# Interface mutations in a minibinder against an archaeal MogA/MoaB protein

The target is an archaeal molybdenum cofactor biosynthesis protein of the MogA/MoaB family.

Target sequence: MSFYAIVTSDTLYNLFREGKEVKEDNGEKIRSIVEAEGHLFKGRSIVPNDASTIKQEIKRVVEDVGPDVIITTGGTGLSDRDVTIEAVEELFEKRIPGFGELLRFLSYGEIGSAAMLTRATAGVYKKTAIFSIPGSPHAVELALRRLILPEARHIVAHVRG

Starting binder sequence: SAIEFVLTLRRSGNRYLVTIRALDDRARRVRARLLGDPDARPVYLHFERNGRTWWPIRPSAPDDDARDANDLYDALTRRVKVELRAQ

The two are predicted to dock like this:
Amino acid sequence: MSFYAIVTSDTLYNLFREGKEVKEDNGEKIRSIVEAEGHLFKGRSIVPNDASTIKQEIKRVVEDVGPDVIITTGGTGLSDRDVTIEAVEELFEKRIPGFGELLRFLSYGEIGSAAMLTRATAGVYKKTAIFSIPGSPHAVELALRRLILPEARHIVAHVRG
Amino acid sequence: SAIEFVLTLRRSGNRYLVTIRALDDRARRVRARLLGDPDARPVYLHFERNGRTWWPIRPSAPDDDARDANDLYDALTRRVKVELRAQ
């Protein structure tokens, strides 16, 4: 299967646009994990915390790259700047509510009631499965290793038909 | 050590002077400057090595120039992969 990562960060967006020598870690972690499991990684983008920009980049990736799975990381908190969940859910033709439920369940086993604040969502847009997860390295590992990758072939099969 | 070439976009006809500079053995920085406009800001794109291939880390295009910027990013991605594979 093929994967594409979208990283939401105002700071990284500005630094990369300025040509600064900085490293982006969460998209690299996504790449490393998915390739270790024998999947293709088709690239990654950095977007600011802007709902219109997030939606436009998802649409571009679906149309121009055509991955089986898009993973967004970041912008899932509760501040006014955290717009990813709301933005991606406007695109969904079908929602996969079990993803967020299970991620919070797994998080509950680690951090207890604080897992209530863990926002994550998943859905289908134009035959593409989209998973939006928090920007922490642990959330990336947990979501990919415990939920997305174990079910990846089945998810894509259901999305396609 | 630096790689340099001119890239012409098919849709707009715009021509860019492209420079590829090594940041380390796994990373490259690409700078593209629009020829004919001395006030234009450079566009930057980073590439990271993944096995025998190079993959872009691309910031999303600004809303008001998204189509033209995405055309540049796509053309850069194709050409830079060729240039870096030839090393």

All structures and outcomes described here are computed predictions, not laboratory measurements.

## The pairing strand and its surroundings

The candidate D63Y scores below the starting design, which serves as the reference. Binder Asp63 lies in a loop near target Asp50, so removing its charge might relieve repulsion. Yet the variant cannot be reliably placed on the target, and the contacts do not explain why.

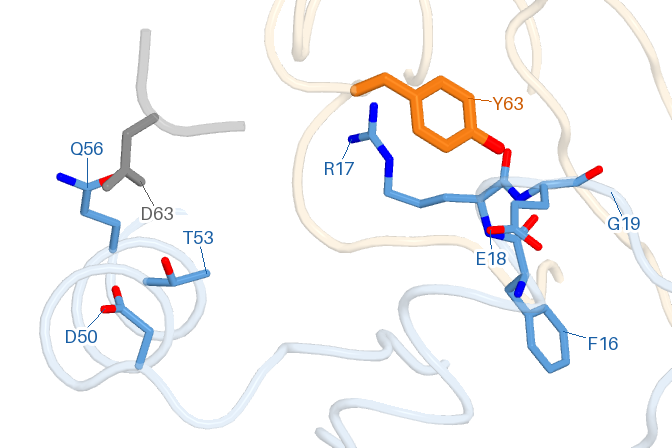
D63Y overlaid on the reference pose near target Asp50, with the old side chain gray, the new one orange and target residues blue. Here and below, any dashes link polar atoms that lie close in one sampled model; the description keeps to bonds found in a majority of the models.

With I57A+D63R, predicted binding is weaker. Binder Ile57, on the fifth strand, which pairs with a target strand, rests against target Phe16, Arg44 and Ile46. Alanine would give up much of that packing, although the pose is uncertain and the charge reversal may share responsibility.

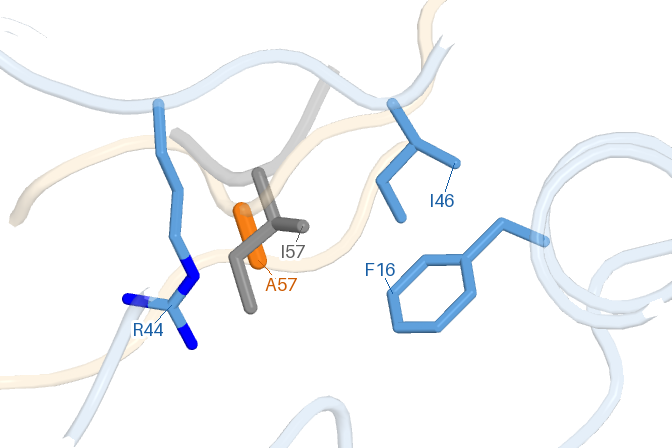
I57A overlaid on the reference pose beside target Phe16, Arg44 and Ile46.

R29K is expected to reduce affinity. On the binder's third strand, Arg29 lies against target Gly19 and hydrogen-bonds to its backbone. Lysine yields no dependable pose, suggesting that positive charge alone does not reproduce arginine's fit.

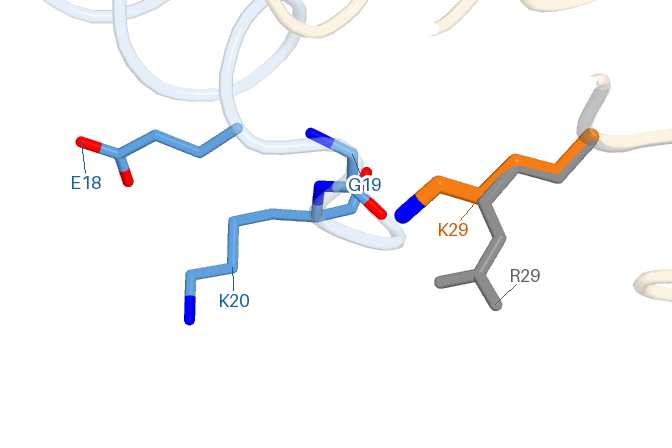
R29K superimposed on the reference near target Glu18, Gly19 and Lys20.

The modelled interaction gets weaker with R29P+I57L, and the binding geometry is unresolved. Proline cannot donate arginine's hydrogen bond to target Gly19 and generally disrupts strands, while leucine changes the branching presented to target Phe16. Either mutation could be responsible.

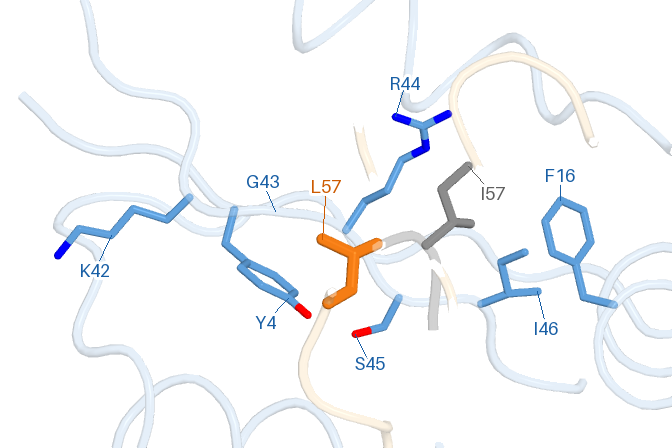
I57L overlaid on the reference pose among target Phe16, Arg44 and Ile46.

I57E alone scores below the reference. Glutamate might in principle pair with target Arg44, but no trustworthy pose supports this. Placing a charge where isoleucine covers the target's nonpolar Phe16 and Ile46 is probably costly.

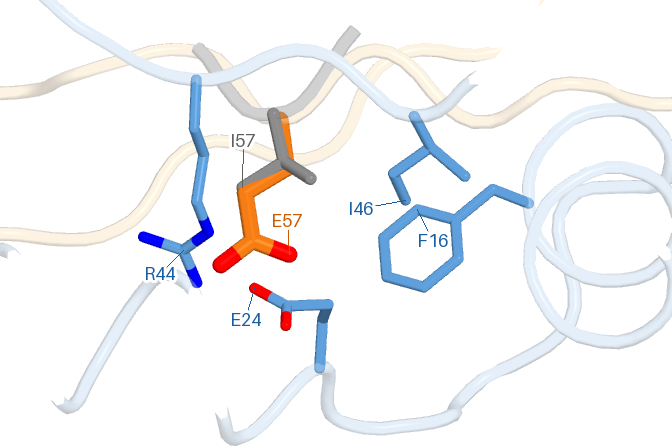
I57E superimposed on the reference beside target Phe16, Glu24, Arg44 and Ile46.

For H46E+D63S, predicted binding is weaker and placement uncertain. His46, on the binder's fourth strand, touches target Phe16, an unlikely partner for a carboxylate. The mutations cannot be separated, but removing the binder's charge near target Asp50 again brings no evident benefit.

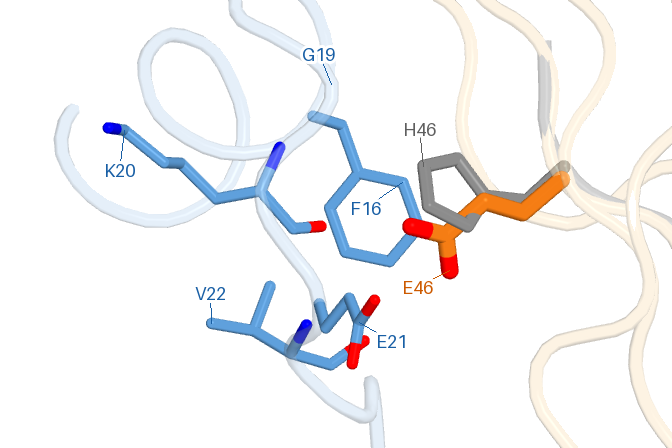
H46E overlaid on the reference pose near target Phe16, Lys20 and Glu21.

L23K weakens the modelled interaction. Leu23, on the binder's second strand, leans on target Glu21. Although lysine offers an opposite charge, no convincing complex emerges, so leucine's nonpolar packing may be worth more than a possible exposed salt bridge.

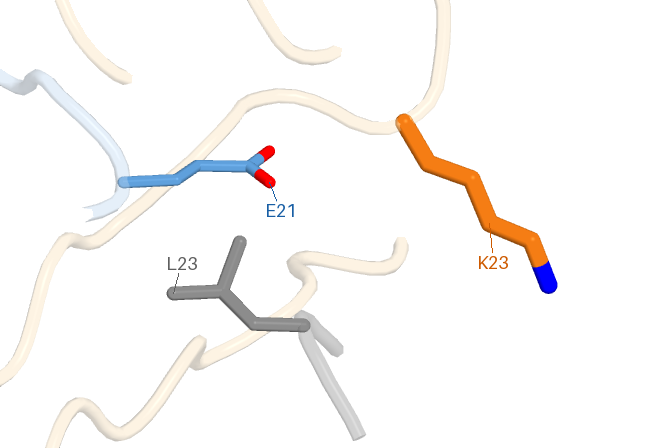
L23K superimposed on the reference next to target Glu21.

P59L is expected to lower affinity. Pro59 ends the binder's fifth strand against target Tyr13 and Arg17. Leucine's contacts cannot be assigned, but it plausibly loses both the ring's compact fit and its restraint on the backbone. The starting design remains the reference.

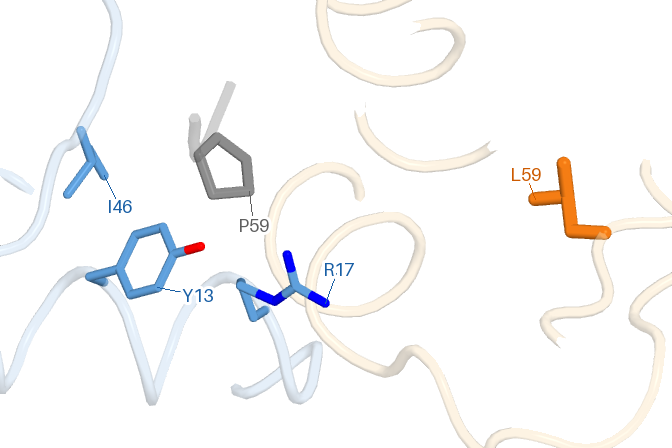
P59L overlaid on the reference pose beside target Tyr13, Arg17 and Ile46.

## The hairpin and the adjoining loop and helix

N50S+W55T scores above the reference and takes its place. On the binder's fourth strand, Asn50 hydrogen-bonds to target Arg31 and Glu35, whereas Ser50 keeps only Glu35 as a partner. On the fifth, Thr55 packs against target Lys42 as tryptophan does.

Binder Glu48 gains packing and a salt bridge with target Arg31, while binder Arg58 loses contact with target Ser45. The shorter serine may free Arg31 for its new partner, and threonine generally suits strands, but neither mutation is tested alone.

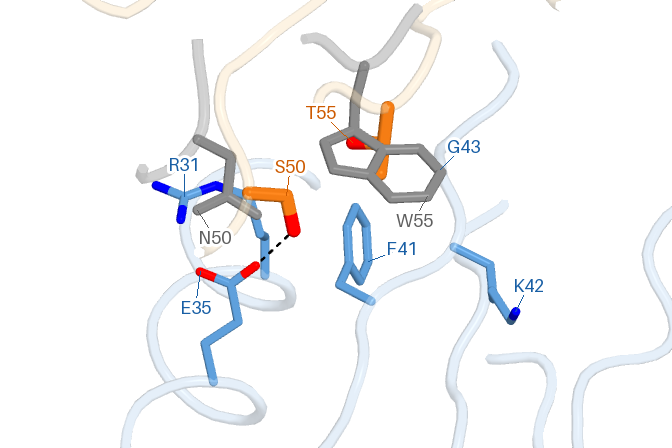
N50S+W55T with target Arg31, Glu35 and Lys42.

Predicted binding is much weaker with I57Y+R58S. In the reference, binder Ile57 meets target Phe16 and Arg44, and binder Arg58 pairs backbone to backbone with target Arg44 and Ile46. With no reliable pose, the cause is conjectural: tyrosine may crowd the site, or serine may loosen the strand despite removing a like charge near target Arg60.

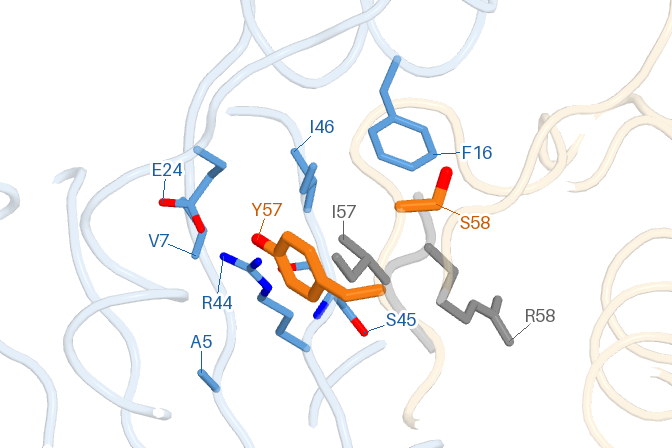
I57Y+R58S superimposed on the reference near target Phe16, Arg44 and Ile46.

A69L is expected to enhance affinity and is carried forward. Ala69, in the binder's helix, has no persistent target contact, and leucine only grazes target Arg17. Elsewhere, binder Arg21 and Asp24 gain salt bridges to target Glu21 and Lys23, respectively, and binder Arg29 settles against target Gly19. The benefit may therefore be indirect, through a shift in how the binder sits.

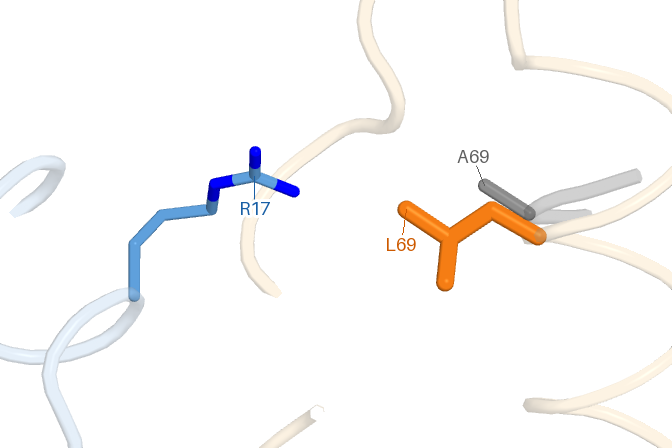
A69L beside target Arg17.

The candidate Y44F+S60P scores far below the new reference, and its placement is doubtful. Binder Tyr44, on the fourth strand, covers target Glu18 and Gly19. Binder Ser60, in a loop, touches target Glu57 and uses its backbone to hydrogen-bond with target Tyr13 and Ile46. Proline lacks an amide hydrogen and could break this arrangement, though losing the tyrosine hydroxyl may also matter.

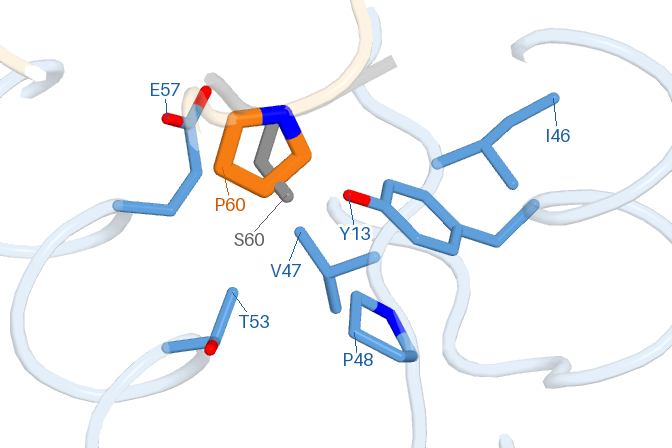
S60P with target Tyr13, Ile46 and Glu57.

With S50R+R58L, the modelled interaction gets much weaker, leaving no credible pose. Arginine could complement target Glu35 in charge, but may be too long to replace serine's hydrogen bond. Leucine removes the binder's like charge near target Arg60 and could in principle keep the backbone pairing, yet replacing Arg58 again accompanies a large loss.

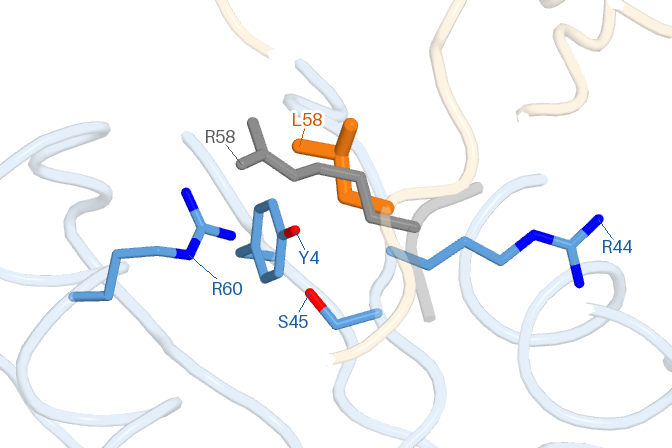
R58L overlaid on the reference pose near target Arg44, Ser45 and Arg60.

## The sheet facing the target's loops

A27R+R29L strengthens predicted binding and becomes the reference. Ala27, on the binder's third strand, makes no lasting target contact. Arginine reaches the backbone of target Val22 with a hydrogen bond and forms salt bridges with target Asp25 and Glu28, despite approaching target Arg44. Binder Leu29 retains packing against target Gly19 without the hydrogen bond.

Binder Thr55 and Pro59 gain contacts with target Gly43 and Phe16, respectively, while the salt bridges from binder Arg21 and Asp24 disappear. Engaging the acidic patch is a plausible source of the gain, although the mutations are only assessed together.

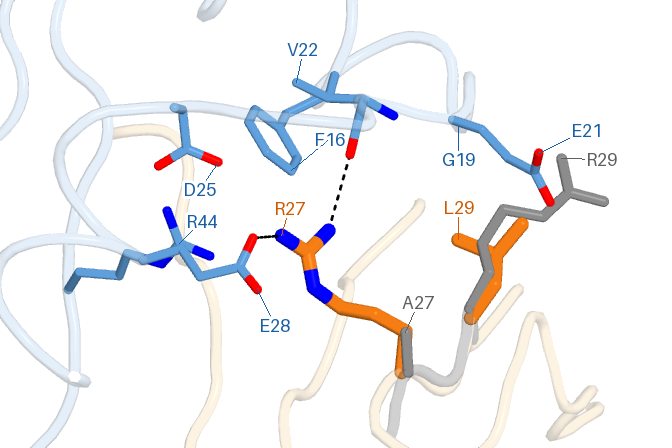
A27R+R29L with target Gly19, Val22, Asp25 and Glu28.

T55R+P56L is expected to reduce affinity sharply. Binder Arg55 preserves threonine's packing against target Lys42 and Gly43 and adds hydrogen bonds to the backbone of target Phe41 and Lys42. Binder Pro56 brushes target Gly43 and Arg44, and leucine only the latter.

However, binder Arg27 loses its salt bridge to target Glu28, which pairs with binder Arg26 instead. Binder Glu48 leaves target Arg31 and lies near the like-charged Glu28. This rearrangement appears to outweigh the local gains.

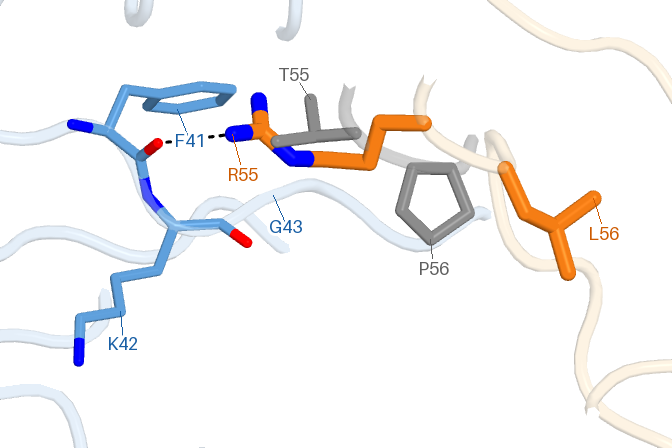
T55R+P56L beside target Phe41, Lys42 and Gly43.

H46I scores far below the reference. Binder His46 now rests against target Phe16 and Gly19 and hydrogen-bonds to the backbone of target Lys20. Isoleucine touches target Phe16 and Val22 but cannot make that bond. Binder Arg27 also loses its bridge to target Glu28, and binder Leu29 its contact with Gly19, suggesting that histidine's combination of flat ring and polar nitrogen helps position the surrounding sheet.

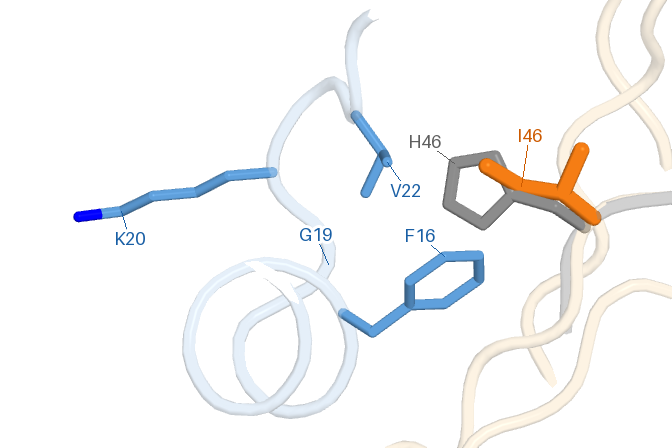
H46I among target Phe16, Gly19, Lys20 and Val22.

## The interface as a whole

The best candidate carries A27R+R29L+N50S+W55T+A69L. It scores far above the starting design, and its interface is predicted with confidence.

Final binder sequence: SAIEFVLTLRRSGNRYLVTIRALDDRRRLVRARLLGDPDARPVYLHFERSGRTWTPIRPSAPDDDARDLNDLYDALTRRVKVELRAQ

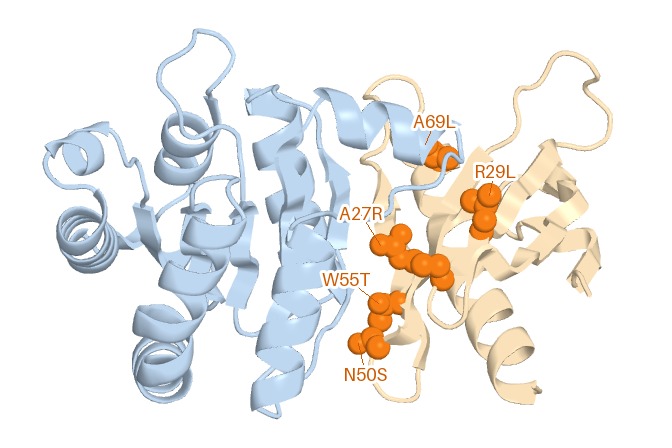
The final complex, with the target pale blue, the binder pale orange and side chains that differ from the start as orange spheres.

The predictions favor a binder whose backbone at positions 58 and 60 pairs with the target strand bearing Arg44 and Ile46. Alongside, nonpolar Ile57 and compact Pro59 cover the surface around target Phe16, and His46 supplies both packing and a hydrogen bond. Binder Arg27 complements target Asp25 and Glu28, while binder Glu48 complements target Arg31 and Arg44. Small polar residues at binder positions 50 and 55 are favored together, as is leucine at 23, at 69 and, in company with Arg27, at 29.

The predictions disfavor glutamate at binder position 57, isoleucine at 46, leucine at 59 and lysine at 23 or 29. Combinations that introduce proline at 29 or 60, or arginine at 50 or 55, also fare poorly. Nearby like charges are not sufficient grounds for mutation, since every candidate replacing binder Arg58 or Asp63 scores below its reference.